# Single-residue mutations in a nanobody against a Pseudomonadota toxin

Target, a toxin from Pseudomonadota: MLTINGWTILAHPLFLDQLEKLIGAVEELKEKKPHEYQKKPSTKLLAALNKLLFQSIPTDPTAAVYRQGGTLGEAHKHWFRAKFGNGRFRLFFRYSSAEKIIIFAWVNDETKLRTYGSRTDAYKVFKAMLQKGNPPDDWDALCASASDQATVDRLGKSSPPNS

Starting nanobody (VHH), the first incumbent: QVQLVESGGGLAQAGGSLRLSCAASGRTDSIYFMAWFRQPPGKEREFVAAGYWSSDTTYYADSVKGRFTISRDNAKNTVYLQMNSLKPEDTAVYYCAAKVRLPGGSDPFAVYWGQGTQVTVSS

A model of the two together, with the target as the first chain:
């Protein structure tokens, strides 16, 4: 399992689907425009997301900036989010200080924000997903969803390259 | 290593009942958490119910609260899902999962999954 600053890093399959699509988009840009792709929006978005996943959040997932308060409802205050992309995107995650585990669960889609007309739609969508059990709201169920070997391997393959 | 085998699936009518079983074998003394998930046709897998191996603490998805009950038989290393008041929306492949503690090393736990059992609820 991937460990950063003593935190075990896991990801839910929902988030891995999103991350892999973004990586694939950047890889395609790199192949087509190898000297320009670093300036493209998808590449900048992936860089910002990678910084959150592998640097900022593992430095201190308890930071007050990640607290969403009661926006998902009083029963869901144990969910946190990091804003990125000039505040257009929210990365939802949980952590356990006792187990030293961080689990990244979902990012809102900018297209869905335009469809629903406000940034608060990200919270409504994620709350509805939790109510349906995907991702699970229970901590150990969430861990189970993120911990099968295939899912752990997908996250390892999605870690940023050194070059 | 833990192996999980689900059973008890089949065809039921709306309003009916089924009882699923998940038999655990191998290093079962390390299991501390068991859960049921389901995958409806054409949809992603979703959480159903969970319980702890050594306590009465249980959790349920909103869609099954009051209708489904998770229980455990320690002597048989088996977890059950009693499904009452079945609805066509409960049609899915049901999976059992176990979270186990690992002794020592860099990985403090592992998760094992069963093969799944089909539940079909007709109207």
């Amino acid at each position: 399992m991937l460990t950063i600053n003593g935190w075990t890093i896991l990801a839910h399959p929902l988030f891995l689907d999103q991350l892999e699509k973004l990586i694939g988009a950047v890889e395609e840009l790199k192949e087509k425009k190898p000297h320009e792709y670093q300036k493209k929006p998808s590449t900048k978005l992936l860089a910002a997301l990678n910084k959150l996943l592998f640097q900022s959040i593992p430095t201190d997932p308890t930071a007050a900036v990640y607290r969403q308060g009661g926006t998902l409802g009083e029963a869901h205050k144990h969910w946190f989010r990091a804003k990125f992309g000039n505040g257009r995107f929210r990365l939802f995650f949980r952590y356990s200080s006792a187990e030293k585990i961080i689990i990244f669960a979902w990012v809102n889609d900018e297209t869905k924000l335009r469809t629903y007309g406000s940034r608060t739609d990200a919270y409504k969508v994620f709350k509805a997903m939790l109510q349906k059990g995907n991702p699970p709201d229970d901590w150990d169920a969430l861990c189970a969803s993120a911990s099968d070997q295939a899912t752990v391997d997908r996250l390892g393959k999605s870690s940023p390259p050194n070059s | 290593q833990v192996q999980l085998v689900e059973s008890g699936g089949g065809l039921a009518q709306a309003g009916g009942s089924l009882r699923l079983s998940c038999a655990a074998s191998g290093r079962t003394d390390s299991i501390y958490f068991m859960a049921w998930f389901r995958q409806p046709p054409g949809k992603e897998r979703e959480f159903v119910a969970a319980g702890y191996w050594s306590s009465d603490t249980t959790y349920y998805a909103d869609s099954v609260k009051g209708r489904f009950t998770i229980s455990r038989d320690n002597a048989k290393n088996t977890v059950y899902l009693q499904m009452n008041s079945l609805k066509p929306e409960d049609t899915a492949v049901y999976y059992c999962a176990a979270k186990v503690r690992l002794p020592g090393g860099s990985d403090p736990f592992a998760v094992y999954w069963g093969q799944g059992t089909q539940v079909t609820v007709s109207s």

Every structure and every effect on binding described here was computed; none was measured. Residues are numbered sequentially along each chain.

## Phe109Tyr

Predicted affinity for the Phe109Tyr mutant went down, so the incumbent was kept. Phe109 sits in CDR3, where its ring packed against target Ile101. With tyrosine, the model found no reliable placement for the binder, so no replacement contacts can be described. The added hydroxyl probably suited this nonpolar contact poorly.

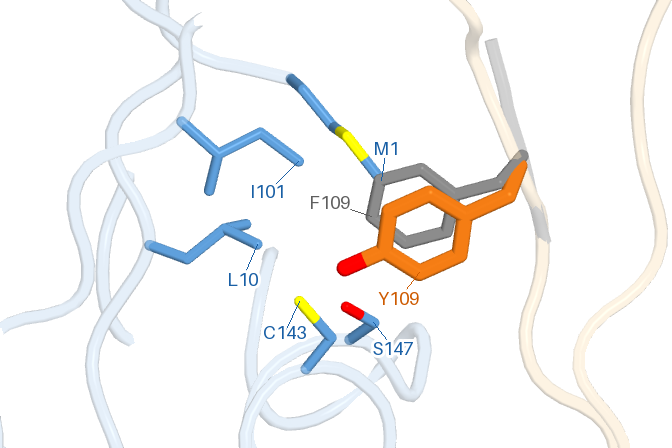
Close-up of Phe109Tyr laid onto the earlier design's pose (old side chain gray, new one orange, target residues blue), with target Met1, Leu10, Ile101, Cys143 and Ser147. Dashes in these pictures mark polar contacts in a single prediction; the text counts only contacts that most of the models share.

## Phe33Lys

The Phe33Lys mutant was predicted to bind the target worse, and the incumbent stayed. Phe33, in CDR1, lay against target Asp140 and Ala141. The lysine version gave no dependable pose. Lysine's positive charge might have been expected to suit Asp140, but it evidently did not make up for the lost aromatic ring.

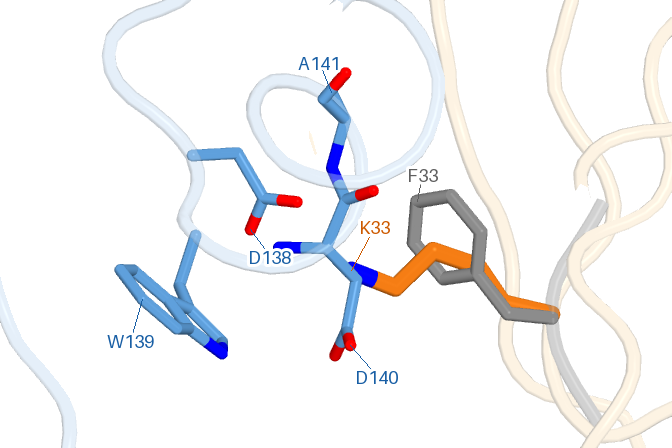
Close-up of Phe33Lys laid onto the earlier design's pose, with target Asp138, Trp139, Asp140 and Ala141.

## Val111Tyr

For the Val111Tyr mutant, the interface with the target was predicted to be worse, and the mutation was not carried forward. Val111, in CDR3, was a compact nonpolar residue resting on target Ala144 and Ser147. No trustworthy pose emerged with tyrosine. The likeliest reason is size: a much larger side chain replaced a small one beside small target residues.

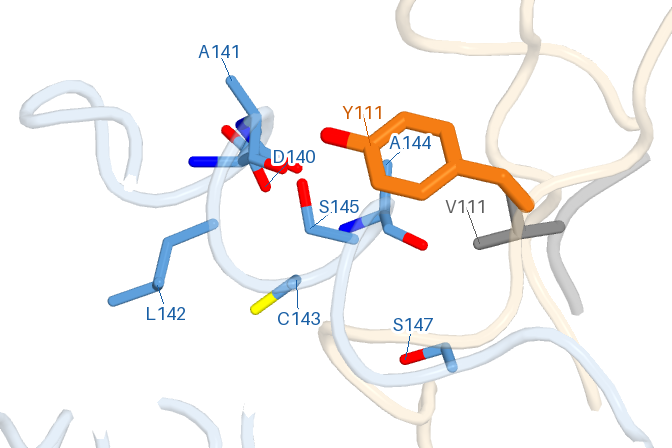
Close-up of Val111Tyr laid onto the earlier design's pose, with target Asp140, Ala141, Leu142, Cys143, Ala144, Ser145 and Ser147.

## Phe33Met

Phe33Met was examined next, and the predicted call was reduced binding; the incumbent was retained. The mutation returned to the CDR1 residue that covered target Asp140 and Ala141. Methionine is nonpolar and fairly large, yet the mutant's pose was too uncertain to interpret. This suggests that greasiness alone did not replace the flat aromatic ring.

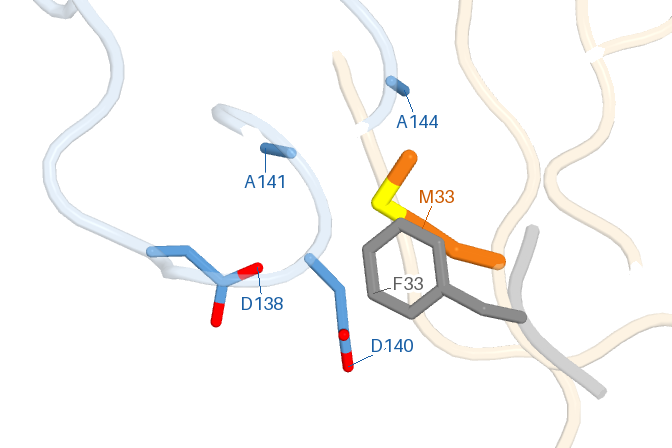
Close-up of Phe33Met, with target Asp138, Asp140, Ala141 and Ala144.

## Asp107Ala

Asp107Ala was predicted to leave binding to the target about unchanged, so the incumbent stayed. Asp107, in CDR3, made only marginal contact with target Met1, and alanine made no lasting contact at all. With so little there to begin with, removing the carboxylate probably cost little.

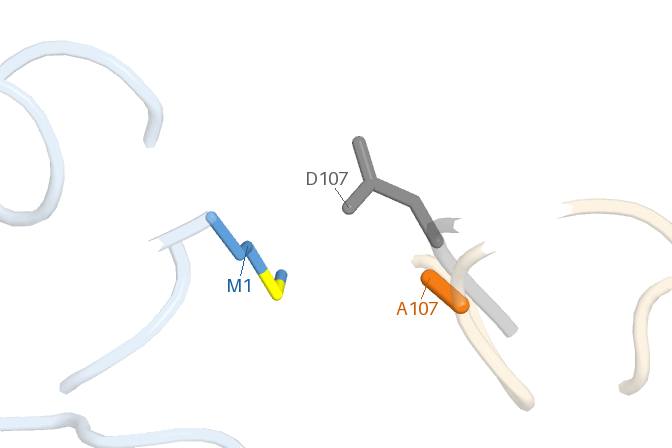
Close-up of Asp107Ala, with target Met1.

## Phe33Thr

By prediction, Phe33Thr made the nanobody bind the target worse, and it was set aside. The aromatic contact with target Asp140 and Ala141 was again at stake. Threonine is small and partly polar, and the model could not place the mutant with confidence. It probably offered too little surface to cover what the phenylalanine had covered.

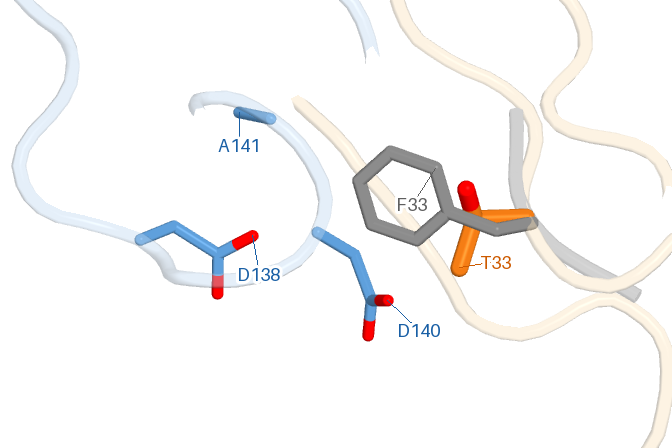
Close-up of Phe33Thr laid onto the earlier design's pose, with target Asp138, Asp140 and Ala141.

## Phe109His

Predicted affinity for the Phe109His mutant went down, and the incumbent was unchanged. Histidine kept an aromatic ring at this CDR3 position, but a smaller and more polar one than the phenylalanine that had packed on target Ile101. No firm pose resulted. As with tyrosine, added polarity beside an isoleucine is a plausible cause.

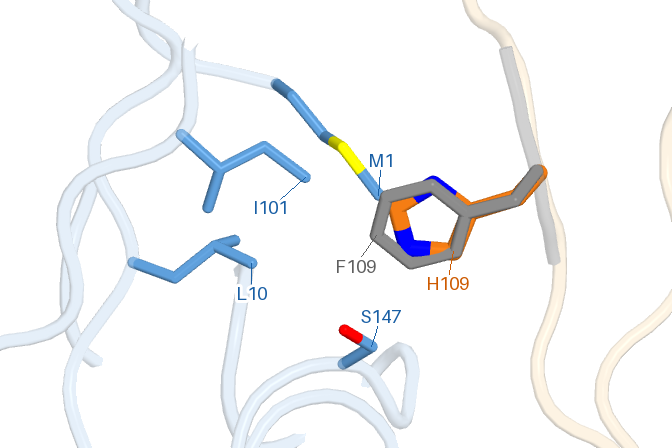
Close-up of Phe109His laid onto the earlier design's pose, with target Met1, Leu10, Ile101 and Ser147.

## Asp107Gly

The Asp107Gly mutant was predicted to bind the target about as well as the incumbent, which was kept. The slight contact with target Met1 gave way to an equally slight one with target Ala98 and Glu99, while the neighboring Phe109 also came to rest on Glu99. These small exchanges fit a neutral result.

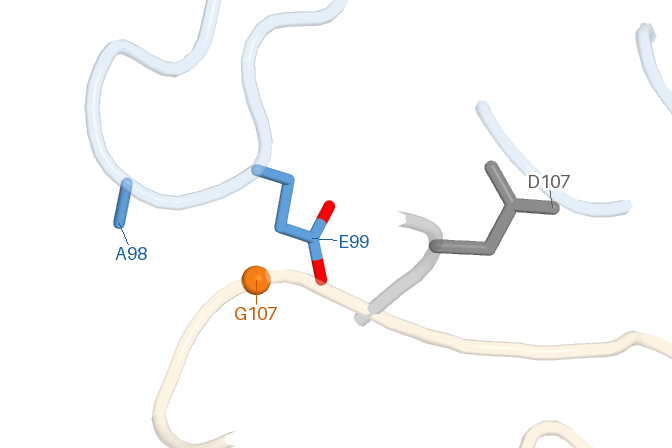
Close-up of Asp107Gly, with the old binder laid onto the new pose and target Ala98 and Glu99 drawn.

## Phe33Ile

For the Phe33Ile mutant, the interface with the target was predicted to be worse, and the incumbent remained. Isoleucine is nonpolar but branched and not aromatic. It replaced the ring that had lain on target Asp140 and Ala141, and the resulting pose was not dependable. The loss of aromaticity is again the simplest inference.

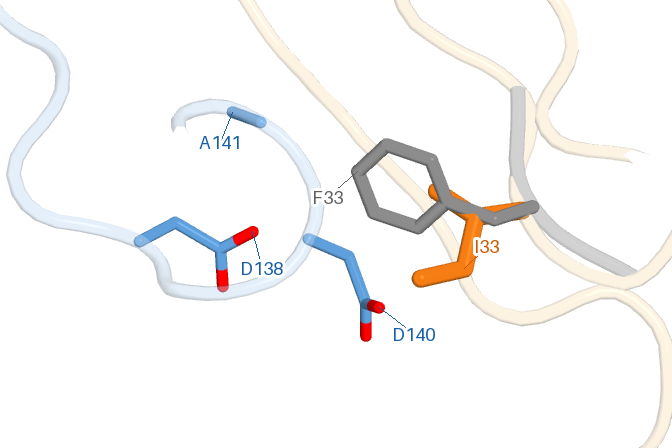
Close-up of Phe33Ile laid onto the earlier design's pose, with target Asp138, Asp140 and Ala141.

## Phe109Trp

Phe109Trp was then examined, and the predicted call was reduced binding; it was not carried forward. Tryptophan is aromatic and larger than phenylalanine, and its ring system includes a polar NH. The contact with target Ile101 could not be confirmed, since the mutant settled into no clear pose. Extra bulk, added polarity or both may have been unwelcome.

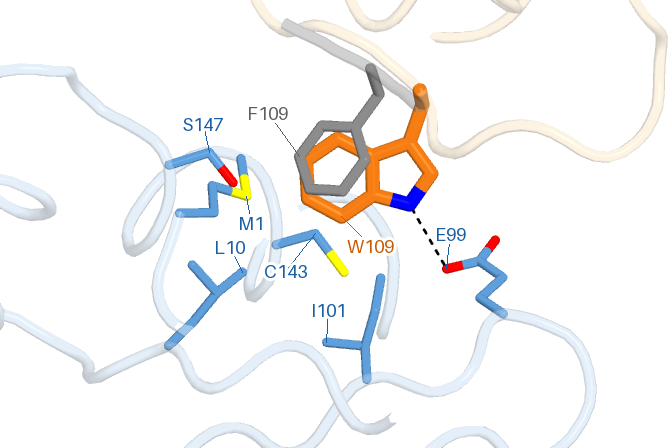
Close-up of Phe109Trp, with target Met1, Leu10, Glu99, Ile101, Cys143 and Ser147.

## Tyr59His

Tyr59His was predicted to strengthen binding to the target by a large margin, and the mutant became the new incumbent. Tyr59, in CDR2, had only packed against target Asp138. His59 kept that packing and added a hydrogen bond to the same aspartate, while the binder's Tyr52 gained one to it as well. A smaller, polar ring that can carry positive charge plausibly suited the acidic side chain.

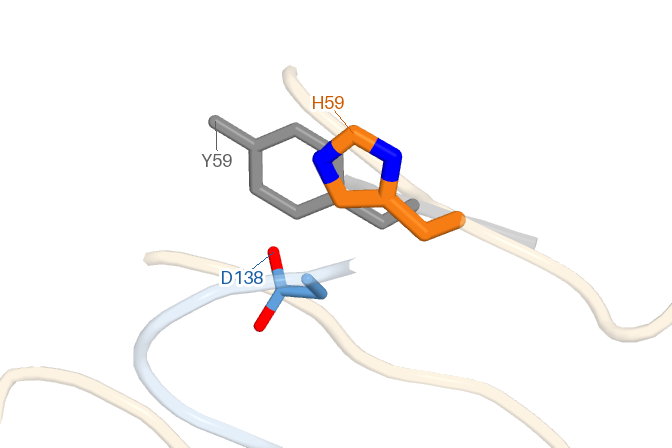
Close-up of Tyr59His, with target Asp138.

## Tyr52Pro

By prediction, Tyr52Pro made the new incumbent bind the target no differently, so it was not adopted. Tyr52, in CDR2, hydrogen-bonded to and packed on target Asp138 and Asp140; proline kept no steady contact with the target. Elsewhere, the binder's Asp107 came to pack on target Met1. That gain may have offset part of the loss, but the contacts do not fully explain the neutral result.

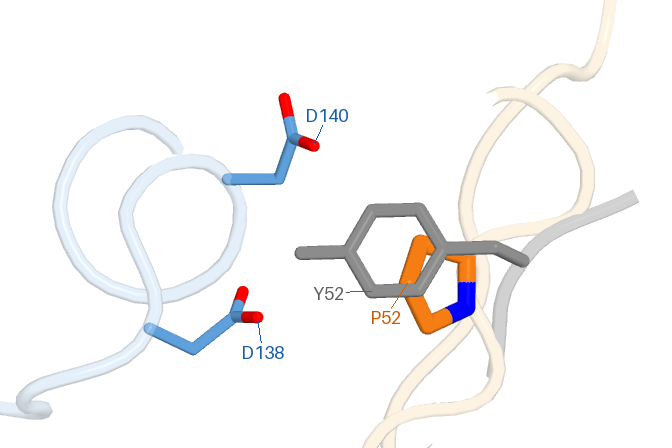
Close-up of Tyr52Pro, with target Asp138 and Asp140.

## Phe109Tyr in the His59 background

Predicted affinity for the Phe109Tyr mutant went down sharply, and the incumbent stood. In this background Phe109 touched target Met1, Ile101 and Cys143, a broader contact than in the starting design. Tyrosine again left no reliable pose. The same inference holds: a hydroxyl fitted poorly among largely nonpolar neighbors.

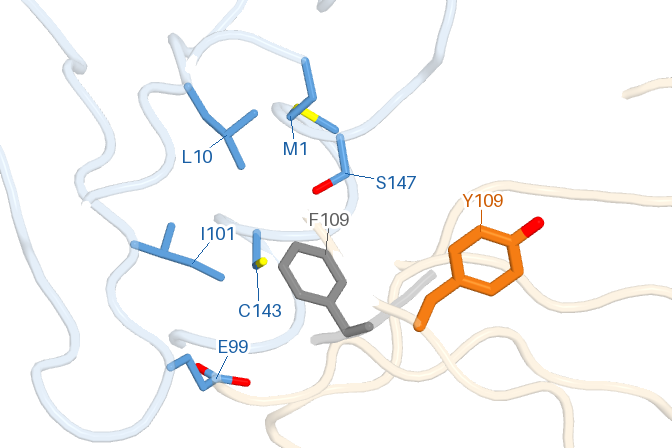
Close-up of Phe109Tyr, with target Met1, Leu10, Glu99, Ile101, Cys143 and Ser147.

## Phe33Arg

The Phe33Arg mutant was predicted to bind the target far worse, and the incumbent was kept. Phe33 still covered target Asp140 and Ala141. Arginine, like lysine earlier, brought positive charge close to an aspartate, yet no confident placement followed. Charge attraction apparently could not stand in for the aromatic packing.

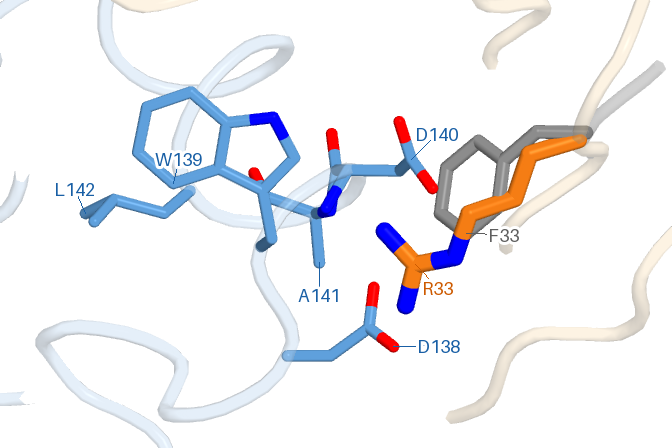
Close-up of Phe33Arg laid onto the earlier design's pose, with target Asp138, Trp139, Asp140, Ala141 and Leu142.

## Lys99Ala

For the Lys99Ala mutant, the interface with the target was predicted to be better, and the mutation was carried forward alongside Tyr59His. Lys99, in CDR3, had formed salt bridges with target Glu99 and Asp140; Ala99 made no steady contact. The binder's Tyr52 also lost its hydrogen bond to target Asp138. In return, the side chain of the binder's Asp107 hydrogen-bonded to the backbone of target Met1 and packed on that residue. These contacts alone do not explain why losing the salt bridges helped.

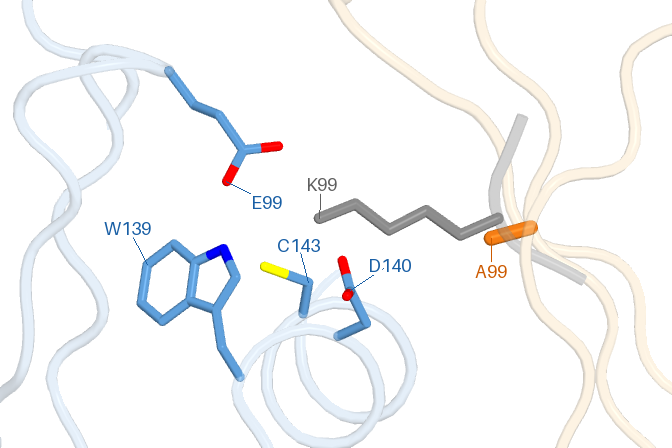
Close-up of Lys99Ala, with target Glu99, Trp139, Asp140 and Cys143.

## His59Tyr

His59Tyr was examined in this background, and the predicted call was strongly reduced binding; the incumbent was retained. The mutation restored the original CDR2 tyrosine, removing the histidine that hydrogen-bonded to and packed on target Asp138. The mutant had no dependable pose. The result mirrored the earlier gain, supporting the inference that histidine's polar ring suited this aspartate better.

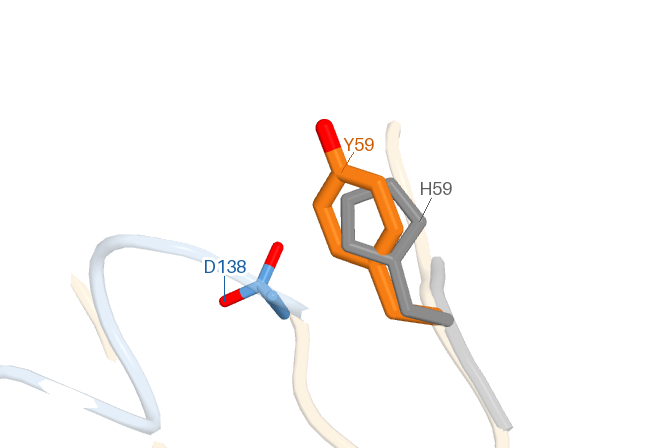
Close-up of His59Tyr, with target Asp138.

## Asp107Leu

Asp107Leu was predicted to strengthen binding to the target by a large margin, and it was carried forward. The CDR3 aspartate's hydrogen bond to the backbone of target Met1 was lost, but Leu107 still packed on that methionine, and the neighboring Pro108 came to pack on target Glu99. A sizeable nonpolar side chain probably matched methionine better than a charged one.

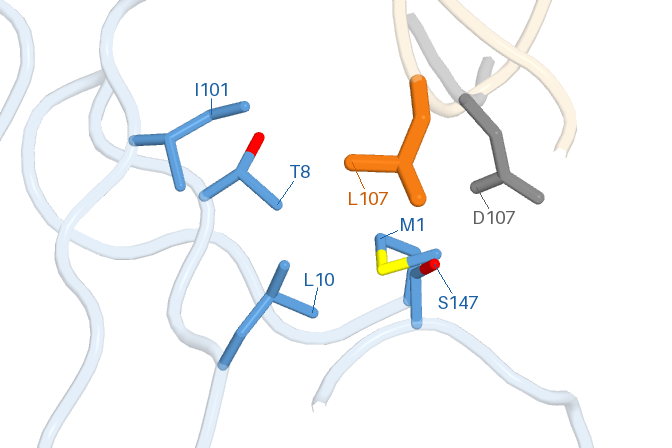
Close-up of Asp107Leu, with target Met1, Thr8, Leu10, Ile101 and Ser147.

## The final design

The last incumbent was the overall best, predicted to bind far better than the starting nanobody. It combined Tyr59His, Lys99Ala and Asp107Leu.

Final sequence: QVQLVESGGGLAQAGGSLRLSCAASGRTDSIYFMAWFRQPPGKEREFVAAGYWSSDTTHYADSVKGRFTISRDNAKNTVYLQMNSLKPEDTAVYYCAAAVRLPGGSLPFAVYWGQGTQVTVSS

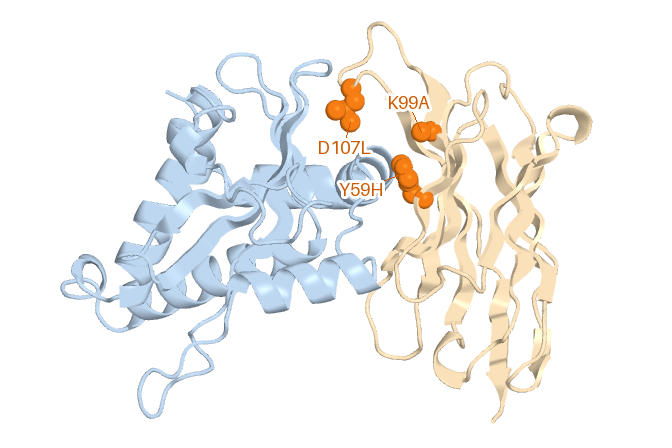
The whole final complex, with the target pale blue, the binder pale orange and the side chains that differ from the start shown as orange spheres.

## What this target wants from a binder

The predictions favored an aromatic, uncharged residue at position 33, over target Asp140 and Ala141: lysine, arginine, methionine, threonine and isoleucine all did worse than phenylalanine. Position 109, near target Ile101, favored phenylalanine itself, as tyrosine, histidine and tryptophan all fell short. Position 111 favored a compact nonpolar valine over tyrosine, the only alternative tried.

Beside target Asp138, histidine at position 59 was favored over tyrosine in both directions of exchange. At position 107, leucine was favored near target Met1, while alanine and glycine were neutral; those two were tried before Tyr59His and Lys99Ala were in place, so the comparison is not strict. Position 52 tolerated proline, at least before Lys99Ala.

The predictions advised against relying on charge alone. Positive residues at position 33 failed despite the nearby aspartate, and the salt bridges of Lys99 proved dispensable, for reasons the contacts leave open. The framework residues Phe37 and Phe47 also packed on the target in the final model, but neither was varied, so their importance remains untested.